Interviewer: What is the target, and where does the binder sit?

Designer: It is an NlpC/P60 domain-containing protein from Streptosporangiales, possibly just one domain. An 88-residue minibinder lays two helices across a site made mostly of loops. Every structure and binding effect described here is computed, not measured.

Interviewer: The target sequence is: MRGTPYSWGGGGPDGPSFGIGRGAGTRGFDCSGLAEYAWSRAGARIGGDTSAQWNAGVHVPRSQIRPGDLIFFASNPANPATIHHVGIAIDATRMVHAPFTGSTVRVDTWAGVPSREREFIGIVRPA

The starting binder is: MSPEQVRMARKMARLIGLVHRVYDLLMADPADRELGERVDSEGPAHYGLTRRLMAHPGSPRRAREAHMRSLERAARELERLLRRLEAR

Predicted structure:
Amino acid sequence: MRGTPYSWGGGGPDGPSFGIGRGAGTRGFDCSGLAEYAWSRAGARIGGDTSAQWNAGVHVPRSQIRPGDLIFFASNPANPATIHHVGIAIDATRMVHAPFTGSTVRVDTWAGVPSREREFIGIVRPA
Amino acid sequence: MSPEQVRMARKMARLIGLVHRVYDLLMADPADRELGERVDSEGPAHYGLTRRLMAHPGSPRRAREAHMRSLERAARELERLLRRLEAR
């Protein structure tokens, strides 16, 4: 997964795929496509978009985060309809994710990063 | 397709175009790269939900209407940004 290109609209339960628009020429993942792939390998169907994934399990408090949990970011953290990004927790502070066009699937620290903290809306543990 | 589905598809197509156009302008300037990355990452969430609502004709009317408003809001925000970028 790490090092796979970001592809706008790419990815799914079977792995990387050609996306759409800017992603049409790139076989890879967007953020929700990566999450869908990872959890399909664990036997869970979480859906292919961040809205479906926000509702794909139990919401857990941040203090109870575990590896594999889905971490969500919204432009307005009071409104789940504004979720625009999802990552997969590695530990309490880091996630693996597909960030944006021109990047690759990678591990980033999100805890303590001002922009991520401002946008953090919650954590879902898929069932 | 119903007239509502046609309207939603058109709003989504417009939003995709705005995302890509704004992204290109932002990424041309290193000072704007972080904002361009943010704009780029917001689009797939709208596209994914549009696909799901279009595939499920029995989805609640409230959900479809709320999504239409979300697409319109996102487009207006990008249009304002686009105007600012083009004016410099």
């Amino acid at each position: 997964m790490r090092g796979t290109p970001y592809s706008w609209g790419g990815g799914g339960p079977d792995g990387p795929s050609f996306g759409i628009g800017r992603g049409a020429g790139t076989r890879g993942f967007d953020c929700s496509g990566l999450a869908e792939y990872a959890w399909s390998r664990a036997g869970a169907r979480i859906g292919g978009d961040t809205s479906a994934q926000w509702n794909a399990g139990v919401h857990v408090p941040r203090s109870q985060i575990r590896p594999g949990d889905l971490i969500f970011f919204a432009s307005n953290p009071a409104n789940p309809a504004t979720i625009h990004h999802v990552g997969i927790a590695i530990d309490a502070t880091r996630m693996v994710h597909a960030p944006f066009t021109g990047s690759t699937v990678r591990v980033d620290t999100w805890a303590g990063v001002p922009s991520r903290e401002r946008e953090f809306i919650g954590i879902v543990r898929p069932a | 397709m119903s007239p509502e589905q046609v309207r939603m598809a058109r709003k989504m197509a417009r939003l995709i175009g705005l995302v890509h156009r704004v992204y290109d302008l932002l990424m041309a300037d290193p000072a704007d790269r972080e904002l361009g990355e943010r704009v780029d990452s917001e689009g797939p969430a709208h596209y994914g939900l549009t696909r799901r609502l279009m595939a499920h004709p029995g989805s609640p009317r409230r959900a479809r209407e709320a999504h239409m408003r979300s697409l319109e809001r996102a487009a207006r925000e990008l249009e304002r940004l686009l105007r600012r970028l083009e004016a410099r």

What does R52→W do in the binder's second helix?

Designer: R52 forms a salt bridge with target D49 and a hydrogen bond with target S51. The replacement is predicted to weaken binding greatly, and no reliable pose emerges. Tryptophan probably fails because it cannot supply the positive charge that suits the aspartate.

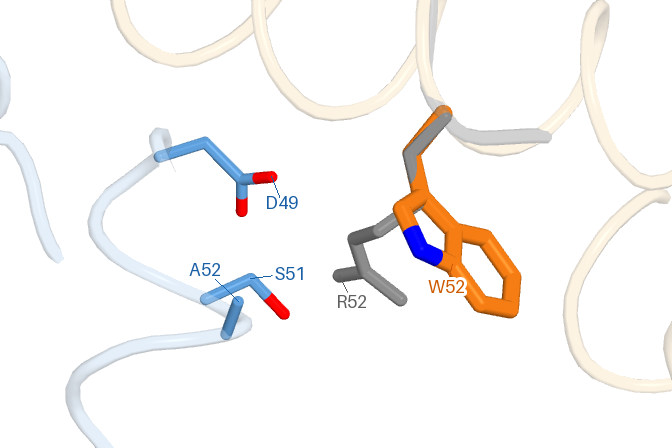
R52→W overlaid on the earlier pose near target D49, S51 and A52, with the old side chain gray, the new orange and target residues blue. The close-ups each come from a single predicted structure, whose polar contacts are dashed; a bond that most other predictions lack is treated as absent in the text.

Interviewer: And D40→G, in the same helix?

Designer: D40 hydrogen-bonds to target T101 and, through its backbone, to target W8. Predicted affinity is far lower, and the binder's placement is uncertain. Glycine removes the side chain's bonds and may also loosen the helix.

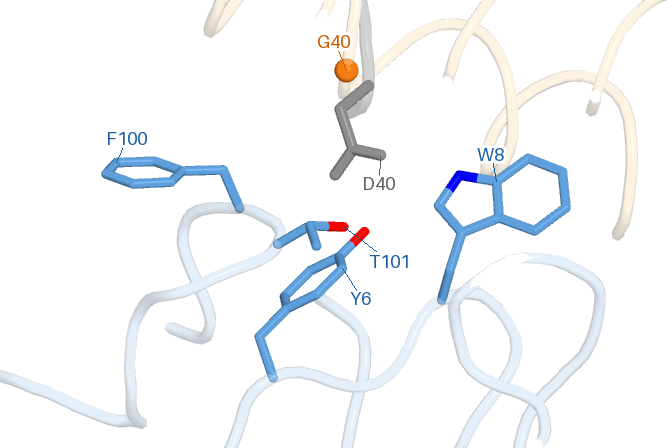
D40→G beside target Y6, W8, F100 and T101.

Interviewer: What about R51→M?

Designer: This second-helix arginine has no stable target contact, and replacing it is predicted to be harmless. Methionine finds no partner either. Binder V19 and R38 pick up contacts with target W8 and S75, respectively, without evident benefit, so the starting design stays.

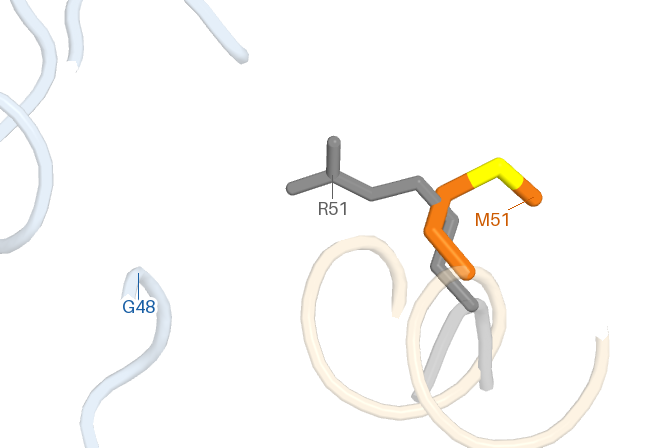
R51→M near target G48.

Interviewer: How do E37→F and D40→E fare together?

Designer: E37, in the second helix, rests against target F100, while D40 bonds to target W8 and T101. The pair is predicted to be very harmful and gives no dependable pose. Glutamate may be too long for D40's bonds, but neither replacement is isolated.

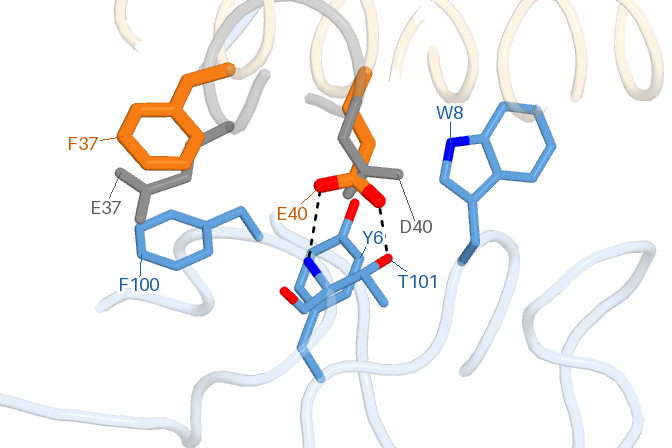
E37→F and D40→E beside target W8, F100 and T101.

Interviewer: What happens with D24→E in the first helix?

Designer: D24 makes a salt bridge with target R22. The variant is inferior by the score, with its pose unresolved. Since the charge is unchanged, side-chain length probably matters.

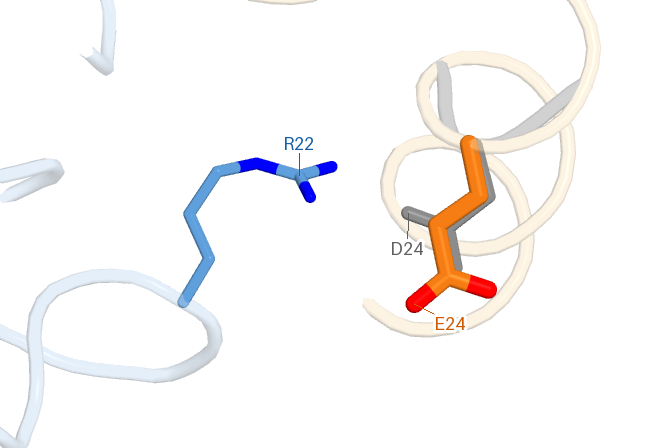
D24→E beside target R22.

Interviewer: And S41→Y with P44→L?

Designer: In the second helix, S41 grazes target Y6, H84 and P99, and P44 lies against target W8 and D30. Predicted affinity is much lower. There is no trustworthy pose, though either larger side chain could crowd the target's surface.

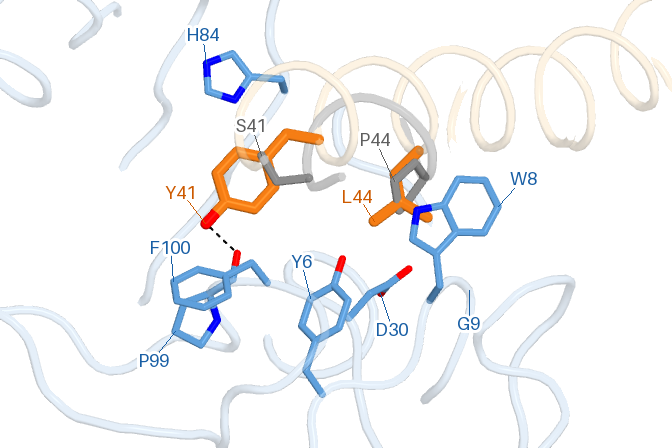
S41→Y and P44→L among target Y6, W8, D30, H84 and P99.

Interviewer: What does E37→Q do?

Designer: E37 leans on target F100. The replacement is predicted to strengthen binding greatly, making this the best design so far. Glutamine keeps that contact, although binder Y23 and D40 lose hydrogen bonds to the backbone of target T101. A neutral side chain probably costs less to shield from water beside an aromatic ring.

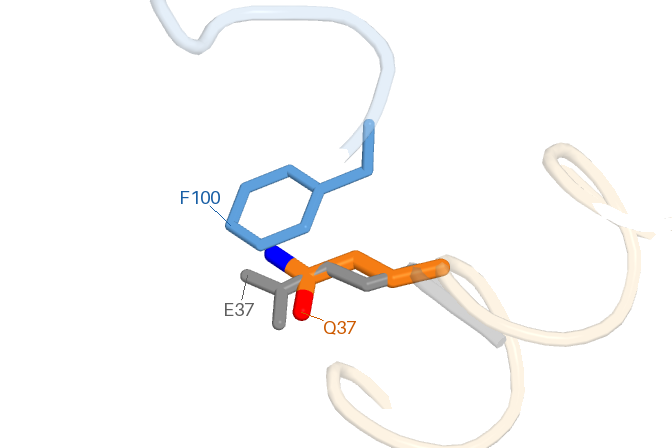
E37→Q beside target F100.

Interviewer: With Q37 carried forward, what about H20→D?

Designer: H20, in the first helix, contacts target G21 and R22, with a backbone hydrogen bond to the latter. This variant is far inferior by the score. Aspartate gains a salt bridge to target R22 but loses histidine's contacts, suggesting that charge pairing cannot make up for a poorer fit against this loop.

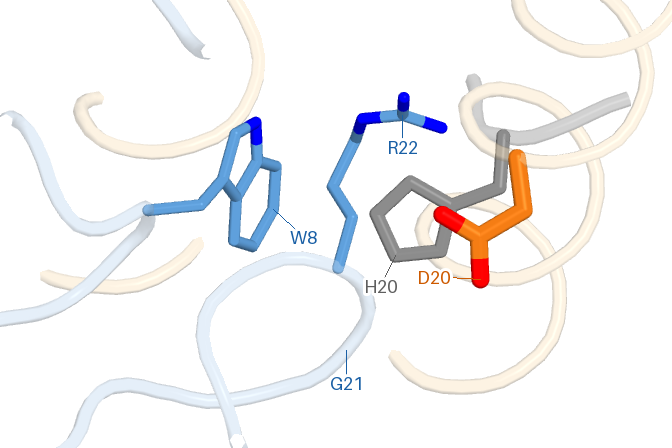
H20→D near target W8, G21 and R22.

Interviewer: And D40→L with E42→D?

Designer: D40 hydrogen-bonds to target W8 and T101, and nearby E42 touches target H84. Together the replacements are predicted to weaken binding sharply, leaving the pose in doubt. Leucine's side chain cannot hydrogen-bond, a plausible cause, though the shorter acid at 42 may contribute.

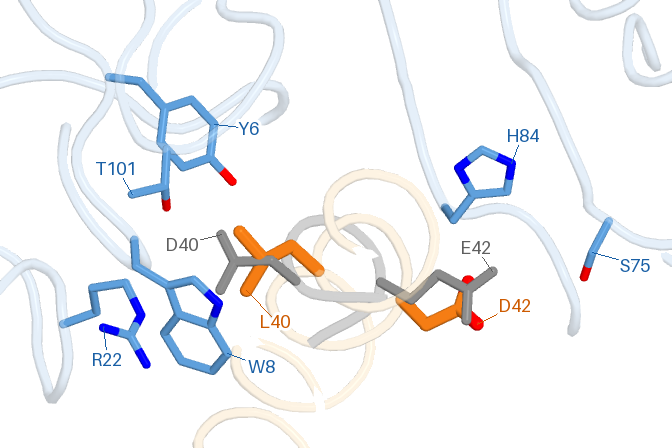
D40→L and E42→D overlaid on the earlier pose, near target W8, S75, H84 and T101.

Interviewer: How about I16→T with Y23→F?

Designer: Both lie in the first helix, I16 against target W8 and Y23 against target R22 and T101. The pair is predicted to be helpful and joins the best design so far. T16 still meets target W8, and F23 target T101. Binder V19 gains contact with target W8 as binder Y47 loses it, and D40 regains its bond to the backbone of target T101. Smaller side chains may let the helix settle better, but neither can be credited alone.

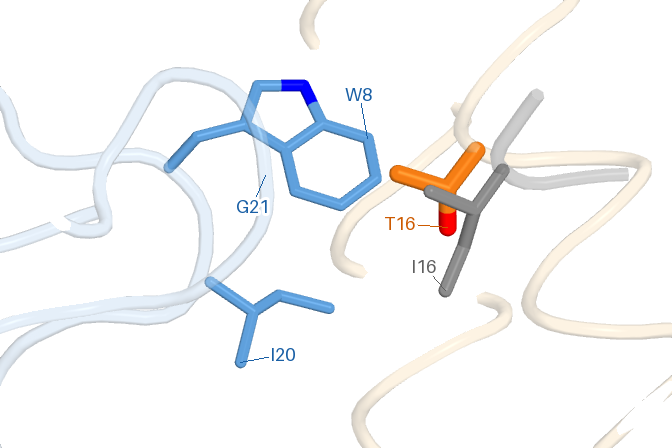
I16→T near target W8, I20 and G21.

Interviewer: What does L53→F do on that background?

Designer: L53, in the second helix, has no lasting contact with the target. Predicted affinity is about the same, so leucine stays. Phenylalanine also fails to engage, which probably explains the indifference.

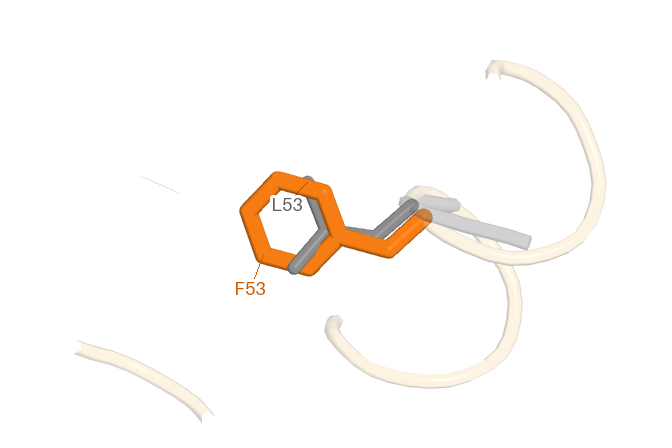
L53→F, with no target residue close enough to draw.

Interviewer: And R51→K?

Designer: Here R51 only brushes target G9 and G48. The replacement is predicted to be harmless but is not kept. Lysine makes no steady contact, and there was apparently little to lose.

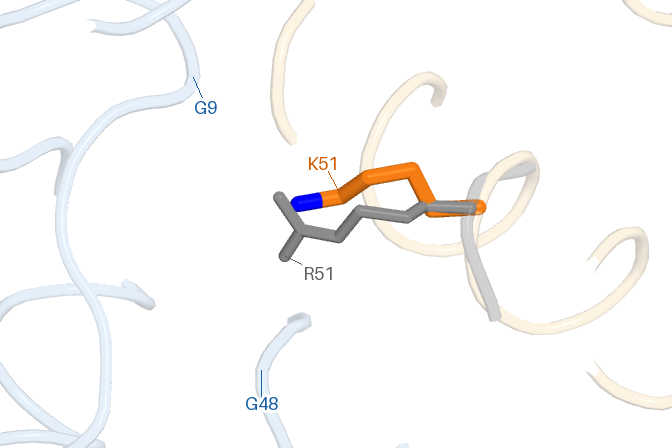
R51→K near target G9 and G48.

Interviewer: What happens with P44→A?

Designer: P44 sits against target W8 and D30. The variant is far superior by the score and becomes the best design so far. Alanine keeps only the tryptophan contact. Elsewhere, binder E42 gains a hydrogen bond to target S75, binder R51 bonds to the backbone of target G9, and binder Y47 returns to target W8. Proline distorts helices, so a small, helix-friendly residue probably seats this whole stretch better.

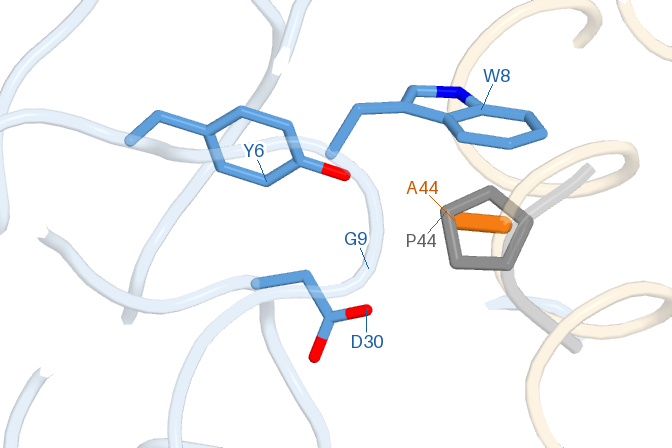
P44→A among target Y6, W8, G9 and D30.

Interviewer: With A44 in place, what about V6→L and G48→R?

Designer: V6, in the first helix, has no regular target contact, and binder G48, in the second, skims target D49. Predicted affinity is essentially unchanged, and neither is kept. L6 remains unengaged. R48 forms a salt bridge with target D30, touches target D49 and bonds to the backbones of target G10, G11 and G48. Meanwhile, binder R51 loses its bonds to target G9 and G48, so gains and losses may cancel.

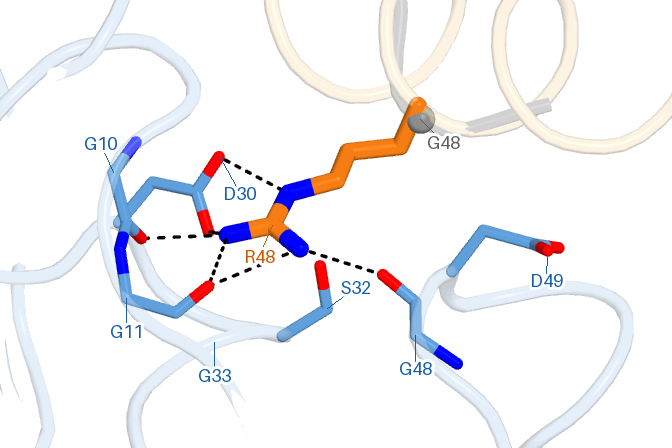
Binder G48→R among target G10, G11, D30, G48 and D49.

Interviewer: And A44→Q with A45→V?

Designer: These neighboring alanines touch target W8 and H84, respectively. The pair is predicted to be harmful. Both contacts persist, Q44 adds target D30 and V45 adds target T50, but binder S41 loses its hydrogen bond to target H84. Extra bulk at either position may nudge the helix out of place.

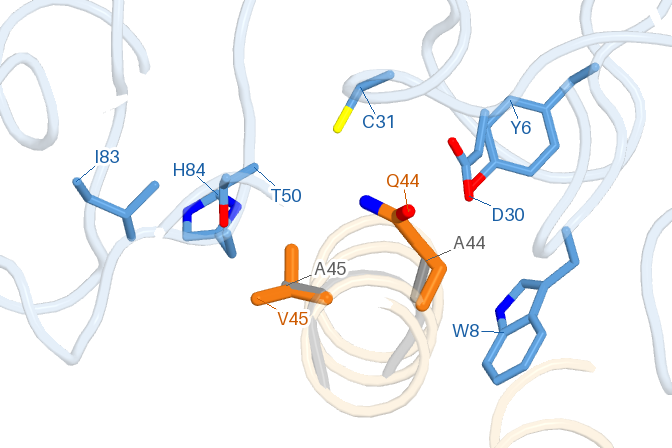
A44→Q and A45→V near target W8, D30, T50 and H84.

Interviewer: How does H20→E fare?

Designer: H20 now lies against target W8, G21 and R22, bonding to the arginine's backbone. The variant is about level by the score, so histidine stays. Glutamate preserves all but the tryptophan contact. Aspartate fared badly in an earlier background, so reach seems to matter more than charge.

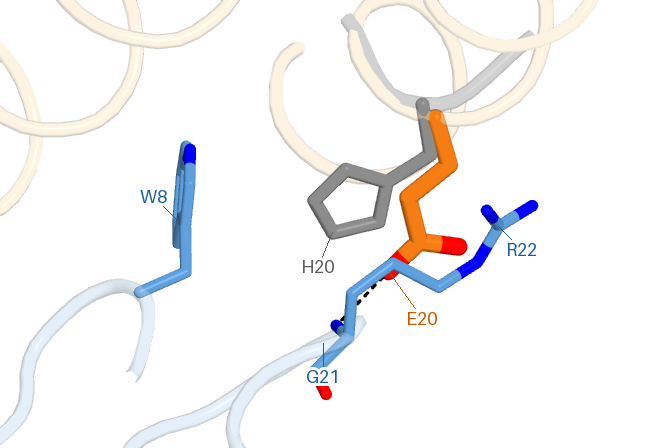
H20→E near target W8, G21 and R22.

Interviewer: What about F23→N with E42→Y?

Designer: F23 rests on target T101, while E42 bonds to target S75 and touches target H84. Predicted affinity is far lower. N23 loses its contact, and Y42 keeps only the histidine. Binder L49 newly meets target D49 and S51, but the lost packing, the lost hydrogen bond or both probably outweigh that.

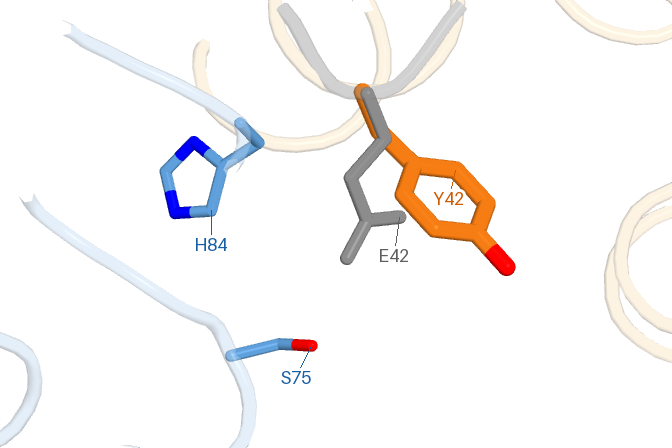
E42→Y beside target S75 and H84.

Interviewer: And D40→W?

Designer: D40 hydrogen-bonds to target W8 and T101, including the threonine's backbone. The replacement is predicted to be severely harmful. Tryptophan bonds to target Y6 and spreads over target Y6, W8, R22, F100 and T101, while binder H20 loses touch with target G21. Broad contact apparently cannot replace aspartate's compact polar network, consistent with every other variant at this position.

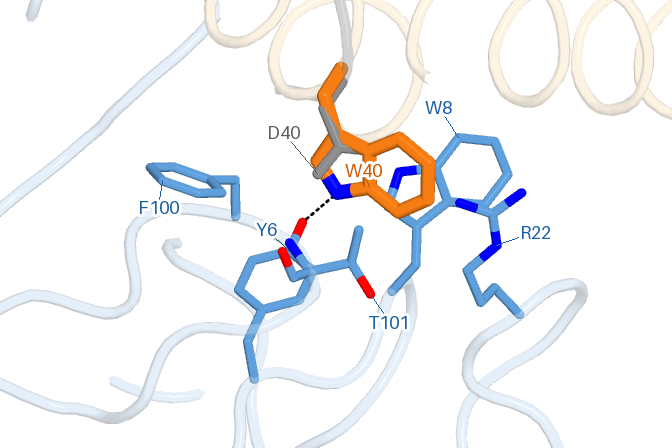
D40→W among target Y6, W8, R22, F100 and T101.

Interviewer: What do Q37→M and A44→G do together?

Designer: Q37 touches target F100, and A44 target W8. The pair is predicted to be harmless but is not adopted. Methionine keeps its contact, while glycine scarcely reaches the tryptophan. This fits a preference for a neutral residue at 37 and a small one at 44, although opposing effects could be cancelling.

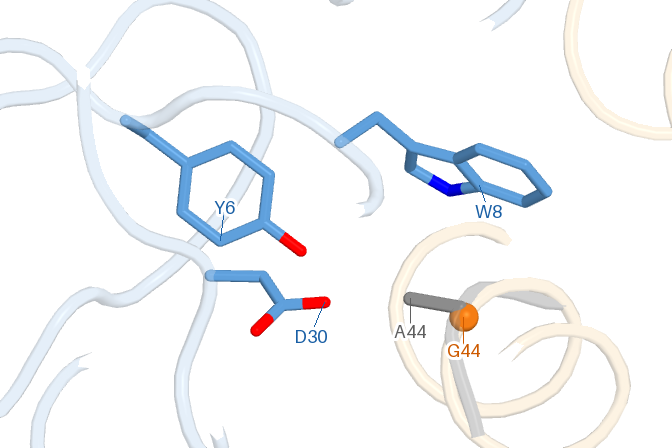
A44→G near target Y6, W8 and D30.

Interviewer: Which design is best overall?

Designer: The one carrying I16→T, Y23→F, E37→Q and P44→A. Its predicted affinity is far higher than the starting binder's, and its interface is modelled with confidence.

Its sequence is: MSPEQVRMARKMARLTGLVHRVFDLLMADPADRELGQRVDSEGAAHYGLTRRLMAHPGSPRRAREAHMRSLERAARELERLLRRLEAR

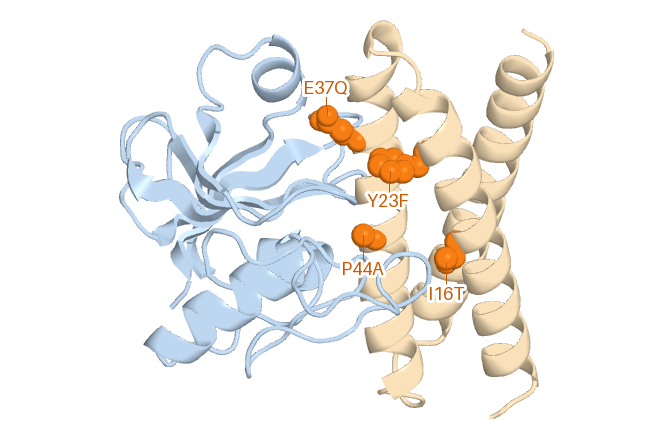
The whole final complex, with the target pale blue, the binder pale orange and side chains that differ from the start as orange spheres.

Interviewer: What does this target want from a binder?

Designer: The predictions favor keeping the binder's polar anchors: D40 bonding to target W8 and T101, R52 pairing with target D49, and D24 pairing with target R22. The largest gains come from neutral glutamine at 37, beside target F100, and small alanine at 44, against target W8.

Binder T16, V19, H20 and Y47 also surround that tryptophan, and F23 covers target T101, though T16 and F23 are supported only as a pair. Position 20 seems to need enough reach to lie along target G21 and R22. Binder S41 and E42 supply hydrogen bonds to target H84 and S75, but neither is changed alone. Positions 51 and 53 tolerate the replacements tried.

The predictions argue against replacing D40, putting tryptophan at 52, lengthening D24, or having aspartate at 20, glutamate at 37 or proline at 44. Paired replacements also caution against bulk at 41, 44 and 45. Extra contacts appear to offer little when they cost existing hydrogen bonds.